Researcher: The target is a nucleotidyltransferase from Alphaproteobacteria, or possibly one domain of it, and the design is a 71-residue minibinder.

Target sequence: MEKIFWKDSFLALGQAIQRLHEVIERSKVDKNDYVLDASVKRFEFVIELFWKTLKKILKHEKIESNTPKDVLSKAFQFSLIDDEKMWLGMLDDRNNTSHVYKYEDAKQVFENIKLYLPILEKTYNKLEKKYFG

Starting binder: DSLEEIRKYIELKIEQVDYYIQLLELDLKDDDDDFSDEEKEEMKRMIKKYEEEREELKKLLKEVEEEMKKQ

In silico complex, binder last:
Amino acid sequence: MEKIFWKDSFLALGQAIQRLHEVIERSKVDKNDYVLDASVKRFEFVIELFWKTLKKILKHEKIESNTPKDVLSKAFQFSLIDDEKMWLGMLDDRNNTSHVYKYEDAKQVFENIKLYLPILEKTYNKLEKKYFG
Amino acid sequence: DSLEEIRKYIELKIEQVDYYIQLLELDLKDDDDDFSDEEKEEMKRMIKKYEEEREELKKLLKEVEEEMKKQ
Repeated sequence: MEKIFWKDSFLALGQAIQRLHEVIERSKVDKNDYVLDASVKRFEFVIELFWKTLKKILKHEKIESNTPKDVLSKAFQFSLIDDEKMWLGMLDDRNNTSHVYKYEDAKQVFENIKLYLPILEKTYNKLEKKYFG
Repeated sequence: DSLEEIRKYIELKIEQVDYYIQLLELDLKDDDDDFSDEEKEEMKRMIKKYEEEREELKKLLKEVEEEMKKQ
């Protein structure tokens, strides 16, 4: 590999996704406010790290990108992610959690995270196979 | 109960501070010419600020845990 400068970011992303997976599994048996809050915070971190990692991958492929939305659009066009609308929805939910401290809003994001997690895991595995496989 | 909730809140704050530090460190380590020297110095200052906050939170966590032992 000529340039692996994004490898550390990709490994950190995998660990972040695993931590999100763990708290979602915990929520199935022990659902309380702490688990809800931890799920939302881990999701925020996963989404932030995912789009930053995608930006680095695109740059490796000689594709410049700027905003998170721009990164996700170009990542879709380059086939790094599937379903652009779903990923933009994840980004919107992450942005909302950063500015909203109400319990009901966090609860709605938590329900969405359960739908997002399989997609995050599938995409991570696809990228791992493509670049490290 | 109340001390346990405070402990959990502190632990969650530490986790979030750790995430911010990790994001900044990854950006500094994976330097791809997108950051000026001035921007990199600001990122280093932010890391130091978060590290200080983390140490204060760890001190508070230790105090709460010691108080819980008295119960």

What is the site like?

Modeller: It is mostly helical. The target's F45 and L49 form a hydrophobic patch in the middle, with E48 alongside. Toward one end lie Y34, D37, A38, K41, R19 and R42; toward the other, F5, W6, D8, S9 and the lysines K52, K56 and K59. The binder lays its first helix along this surface. All the structures and effects we discuss are a model's predictions, plausible but never confirmed by measurement.

Researcher: Each variant is compared with the baseline, the best design so far. What does L23E do to the starting binder?

Modeller: Predicted affinity decreases, so the change is dropped. The binder's L23 rests against the target's F45, E48 and L49. Glutamate forms a salt bridge with K52, but leaves both hydrophobic residues and brings its negative charge close to E48. The new bridge apparently cannot cover those costs.

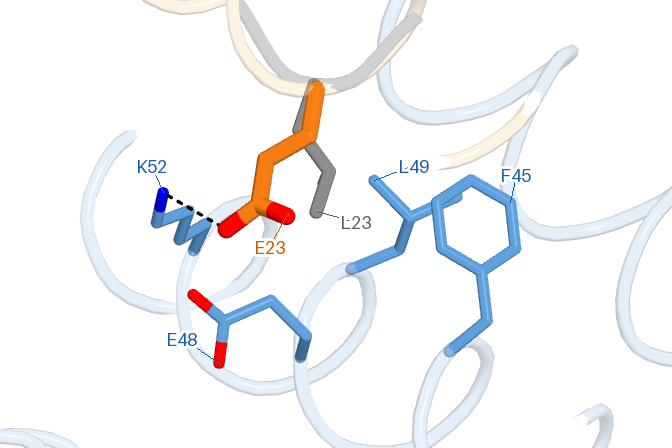
L23E among the target's F45, E48, L49 and K52, with the old side chain in gray, the new one in orange and target residues in blue. The close-ups each come from a single predicted structure, whose polar contacts are dashed; the text goes by what most predictions agree on, which may be fewer bonds.

Researcher: And L12E, nearer the start of that helix?

Modeller: The modelled interaction gets weaker, and L12 stays. Leucine touches the target's Y34, D37, A38 and K41. Glutamate keeps Y34 and A38 and pairs with R42, but loses the other two. Leucine's nonpolar bulk probably fills this spot better than a charged group that prefers water.

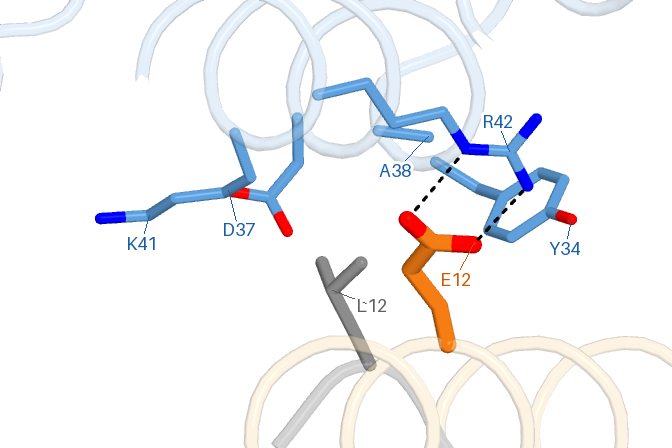
L12E with the target's Y34, D37, A38, K41 and R42.

Researcher: What about D30I, toward the other end?

Modeller: That lowers predicted affinity and is not kept. The binder's D30 lies against the target's F5 and K56, forming a salt bridge with the lysine. Isoleucine touches both but cannot pair with a charge, which suggests that the acid matters here.

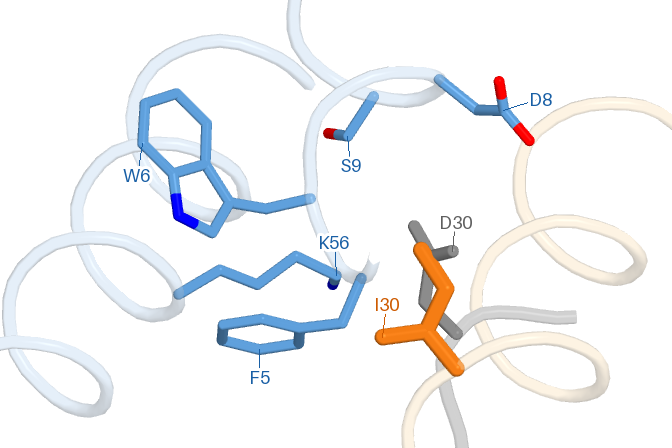
D30I near the target's F5, W6, D8, S9 and K56.

Researcher: How does L23F fare?

Modeller: The modelled interaction gets much weaker, so leucine remains. The ring meets the target's L49 and K52 instead of F45 and E48. Elsewhere, the binder's D27 switches its salt bridge from K52 to K56, and Y9 gains contact with the target's D37 as L12 loses it. Phenylalanine is hydrophobic too, so shape is the likely problem.

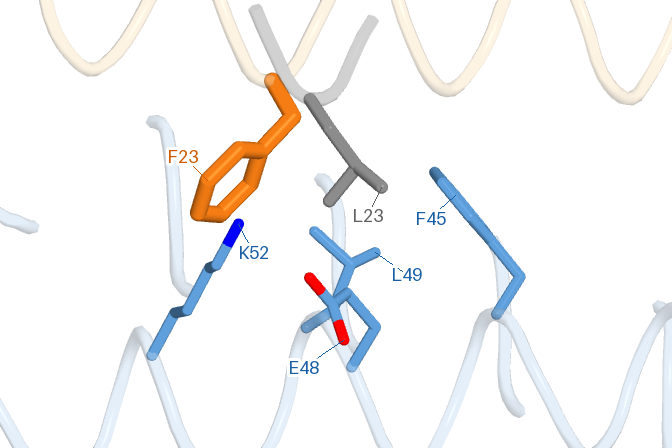
L23F with the target's F45, E48, L49 and K52.

Researcher: What happens next door, with Q22T?

Modeller: Predicted affinity increases, and this variant becomes the baseline. Glutamine and threonine both lie against the target's F45, so the contacts do not explain the gain. A shorter, less flexible side chain may settle against the ring at less cost, but that is conjecture.

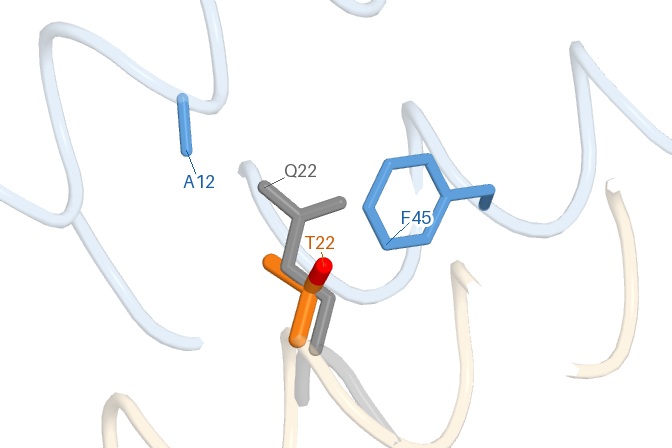
Q22T beside the target's A12 and F45.

Researcher: With T22 in place, what does Y19W do?

Modeller: Predicted affinity is about the same, and the baseline stands. The binder's tyrosine touches the target's R42 and F45, whereas tryptophan touches only F45. The binder's T22 also loses F45, and its D32 trades a salt bridge with the target's K59 for a backbone hydrogen bond. The larger ring brings no evident benefit.

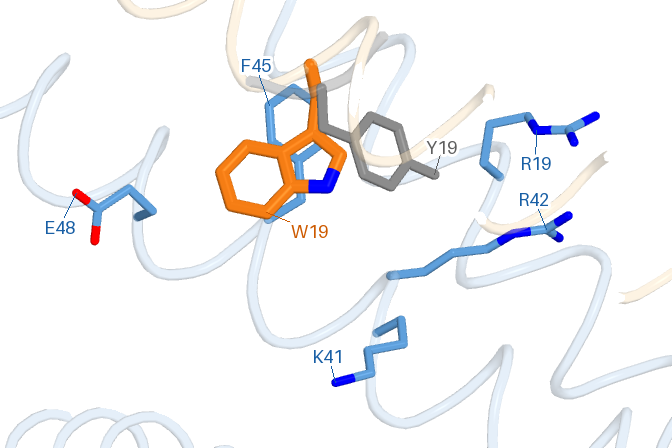
Y19W among the target's R19, K41, R42, F45 and E48.

Researcher: Suppose we make two changes at once, L23R+D34S.

Modeller: Predicted affinity decreases sharply, and neither is kept. Arginine pairs with the target's E48, but gives up F45 and L49 and sits near the positive K52. Serine loses the salt bridge between the binder's D34 and the target's K59. The binder's Y19 also shifts from R42 to E48. The other changes at position 23 make arginine a suspect, though the two effects cannot be separated.

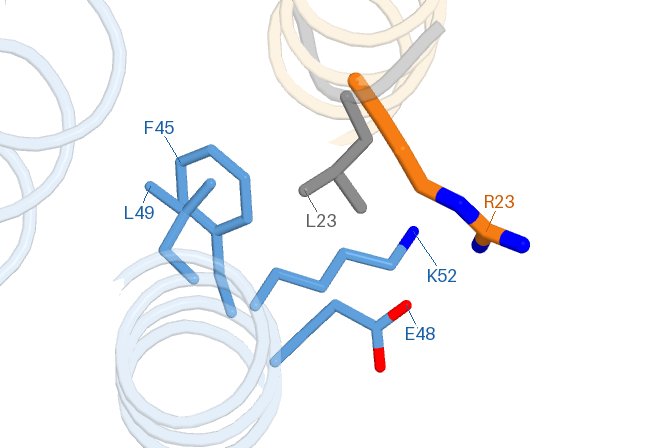
L23R with the target's F45, E48, L49 and K52.

Researcher: And D30E?

Modeller: The modelled interaction gets stronger, making this the new baseline. In the preceding baseline, the binder's D30 only grazes the target's F5 and K56. Glutamate, one carbon longer, nestles against F5, W6, S9 and K56. It hydrogen-bonds to the backbone of D8 and S9 and to the S9 side chain, and forms a salt bridge with K56. The binder's D31 also picks up salt bridges to K56 and K59, while D32 lets go of K59. The extra reach seems to outweigh the nearby negative charge of D8. Isoleucine could make none of these polar bonds with its side chain.

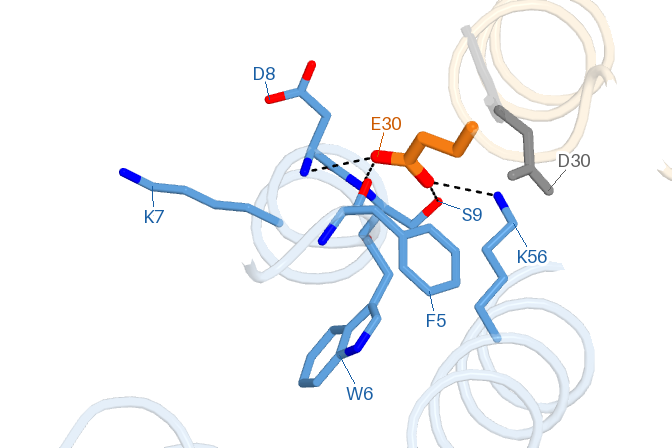
D30E among the target's F5, W6, K7, D8, S9 and K56.

Researcher: From the design carrying T22 and E30, what about D27W+D31Y?

Modeller: The modelled interaction gets far weaker, and the pair is discarded. In the baseline, the binder's D27 pairs with the target's K52 and K56, and D31 with K56 and K59. The variant has no reliable predicted placement, so I cannot say what the rings touch. Losing two acids that face lysines is a plausible cause, but this variant does not tell us each one's share.

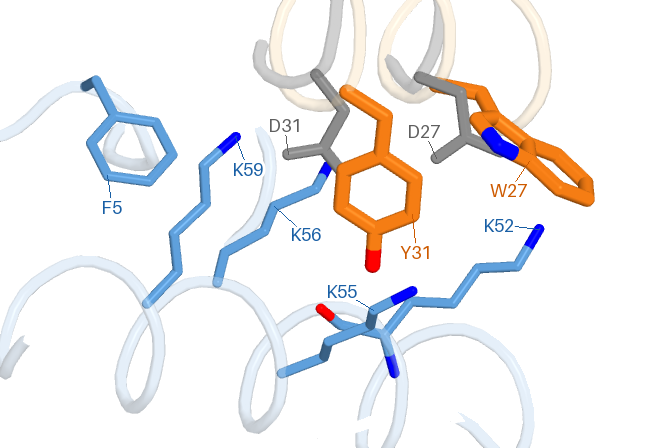
D27W+D31Y laid onto the earlier design's pose, with the target's F5, K52, K55, K56 and K59.

Researcher: What does reversing a charge with K8E do?

Modeller: It leaves predicted affinity essentially unchanged, so K8 stays. The binder's lysine lies against the target's Y34, close to the like-charged R26. Glutamate keeps Y34 and turns that repulsion into a salt bridge. Perhaps water screens the charges at this end of the interface enough that the pairing adds little.

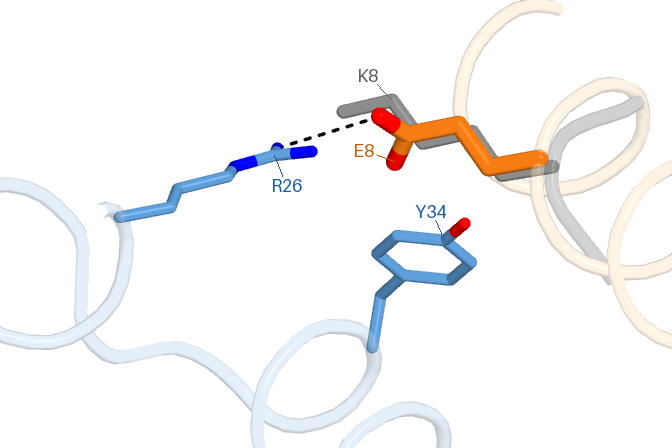
K8E beside the target's R26 and Y34.

Researcher: How about Q16I+Y19N?

Modeller: Predicted affinity increases, and both changes enter the baseline. The binder's Q16 hardly reaches the target's K41, while isoleucine sits against it, probably using the nonpolar stretch of the lysine side chain. Asparagine at 19 keeps F45 but loses tyrosine's contact with R42. The closer fit at 16 is an appealing explanation, but neither change is tested alone, so the credit belongs to the pair.

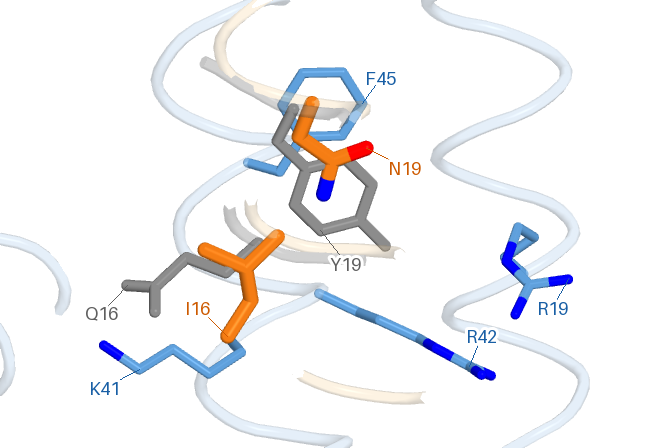
Q16I+Y19N with the target's R19, K41, R42 and F45.

Researcher: On that baseline, what does D34E do?

Modeller: The modelled interaction holds about steady, and the binder keeps D34. Either acid forms a salt bridge with the target's K59. Unlike at position 30, the added length finds no new partner.

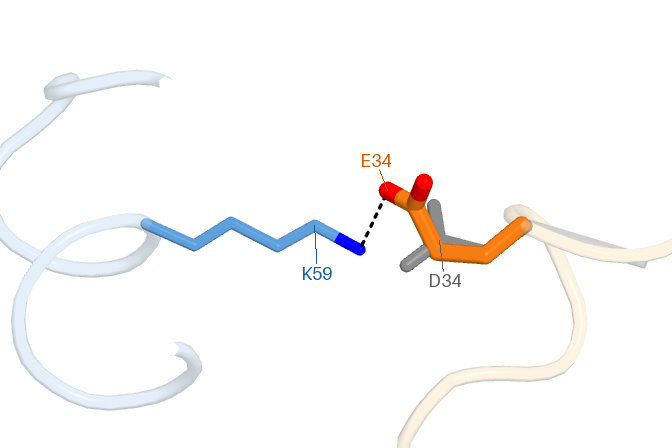
D34E and the target's K59.

Researcher: And its neighbour, with D33E?

Modeller: There is no appreciable change in predicted affinity, so D33 stays too. This binder position also pairs with the target's K59 before and after. A flexible lysine can presumably accommodate either length.

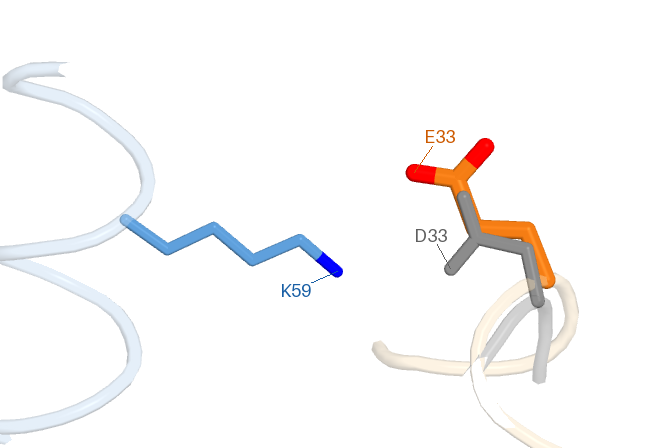
D33E and the target's K59.

Researcher: What comes of L12I+N19M?

Modeller: The modelled interaction gets weaker, and both are set aside. The binder's L12 touches the target's Y34, D37 and A38, but isoleucine retains only Y34. The binder's Y9 also loses its contacts with Y34 and D37, including a hydrogen bond to the Y34 backbone. Methionine at 19 keeps F45 and adds R42. The lost contacts cluster around position 12, hinting that isoleucine branches too near the backbone to fit, though methionine could contribute.

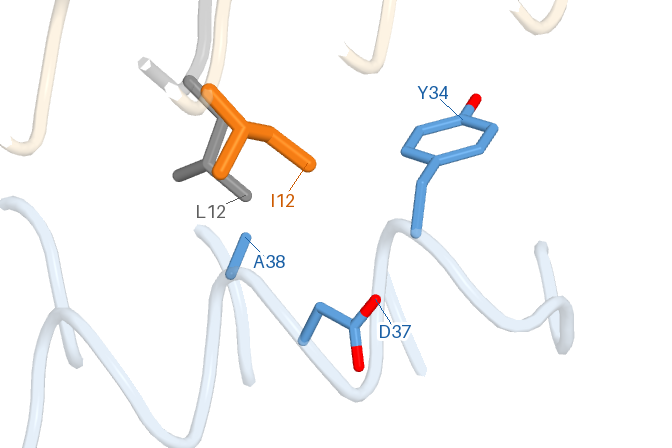
L12I with the target's Y34, D37 and A38.

Researcher: What about L23W?

Modeller: Predicted affinity decreases, so the baseline keeps leucine. Tryptophan lies against the target's E48 and K52, away from F45 and L49. The binder's T22 loses F45 as well, and E30 sits less closely against K56. Every replacement at 23 gives up F45, which may be their shared weakness. Size alone is no explanation, since the smaller phenylalanine cost more against its own baseline.

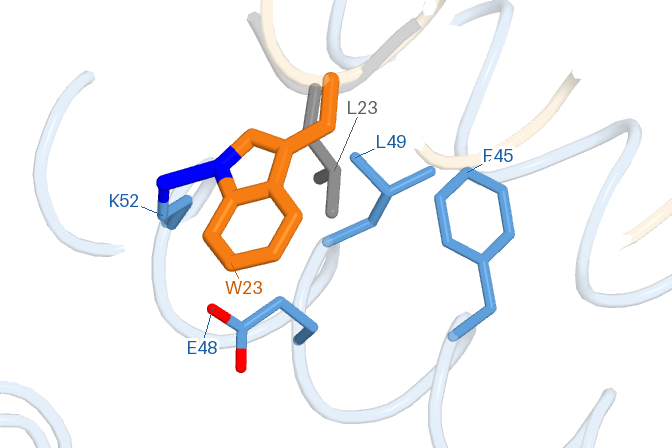
L23W among the target's F45, E48, L49 and K52.

Researcher: Does R45K, on the binder's second helix, make a difference?

Modeller: The modelled interaction is much as before, and the change is not adopted. Neither side chain makes lasting contact with the target, and the positive charge is preserved, so little would be expected to change.

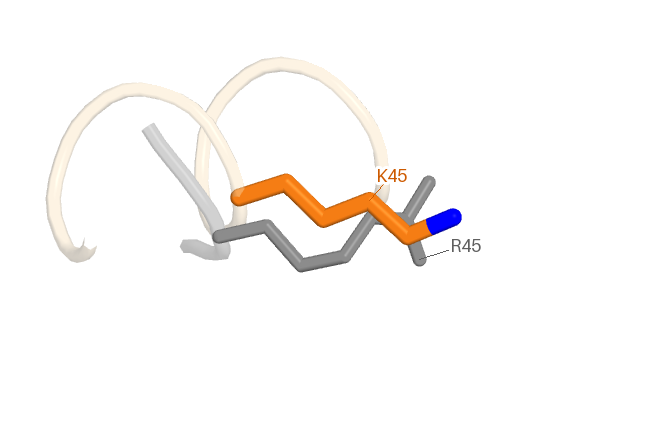
R45K on the binder, with no target residue close enough to be drawn.

Researcher: What does D27W do by itself?

Modeller: It brings a large decrease in predicted affinity and is rejected. The binder's D27 forms a salt bridge with the target's K52. Tryptophan lies against that lysine without balancing its charge, and the binder's D31 loses its bridge to K59. So this change alone is very costly, which fits the earlier D27W+D31Y result. The lost charge, the added bulk or both could be responsible.

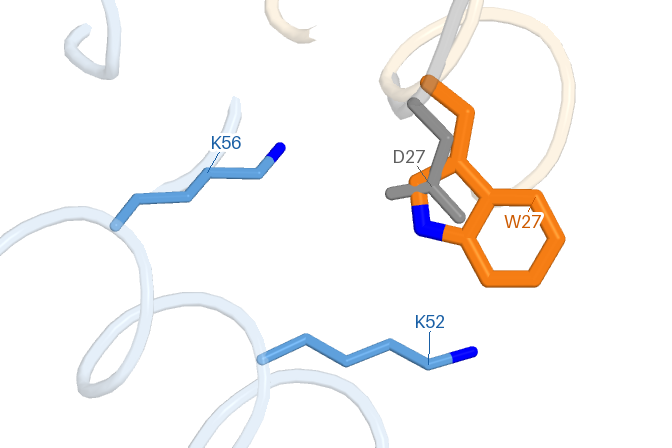
D27W beside the target's K52 and K56.

Researcher: And K8R?

Modeller: Predicted affinity stays about level, and K8 is retained. Arginine, like lysine, touches the target's Y34 and sits near the positive R26. Together with K8E, this suggests that the sign of the charge matters little here.

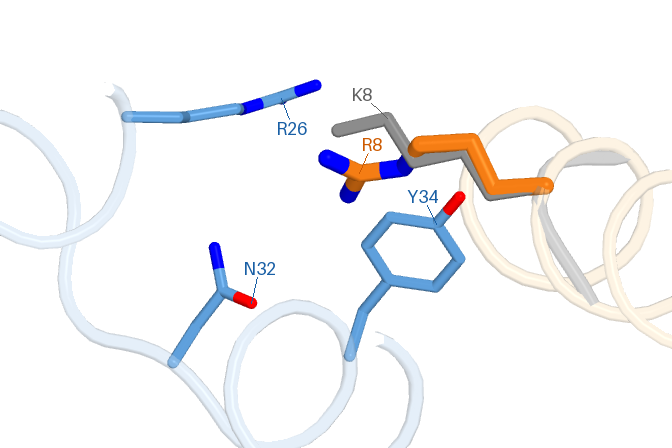
K8R with the target's R26, N32 and Y34.

Researcher: Which design comes out best overall?

Modeller: The one carrying Q16I+Y19N+Q22T+D30E. Its modelled interaction is far stronger than the starting binder's, and its interface is predicted with confidence.

Its sequence is: DSLEEIRKYIELKIEIVDNYITLLELDLKEDDDDFSDEEKEEMKRMIKKYEEEREELKKLLKEVEEEMKKQ

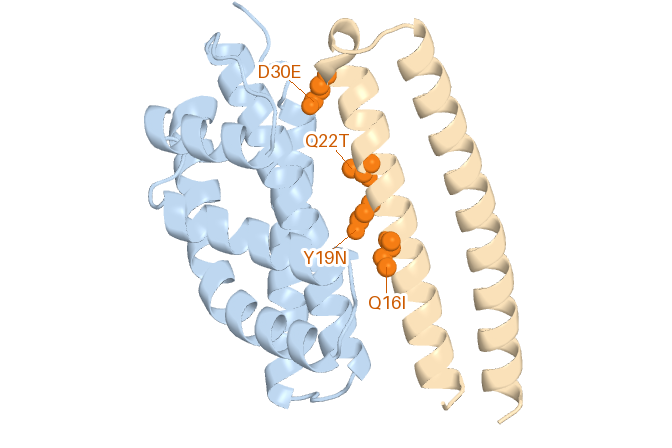
The final complex, with the target in pale blue, the binder in pale orange and the side chains that differ from the start as orange spheres.

Researcher: So what does this target want from a binder?

Modeller: The predictions favor one helix with well-fitted nonpolar side chains along its middle and acids toward its end. Leucine is preferred at binder position 23, against the target's F45 and L49, and at 12, against Y34, D37 and A38. Threonine at 22 suits F45, and I16 with N19 is favored as a pair, meeting K41 and F45. At 30, glutamate reaches the target's D8 and S9 backbone as well as K56. At 27, aspartate pairs with K52.

The binder's Y9, E15, L26 and K29 also make contacts, but are never varied. Position 8 tolerates either charge, and 33 and 34 accept either acid opposite the target's K59.

The predictions argue against charged or aromatic residues at 23, glutamate at 12, isoleucine at 30 and tryptophan at 27. Above all, they disfavor trading a well-seated leucine for a new salt bridge.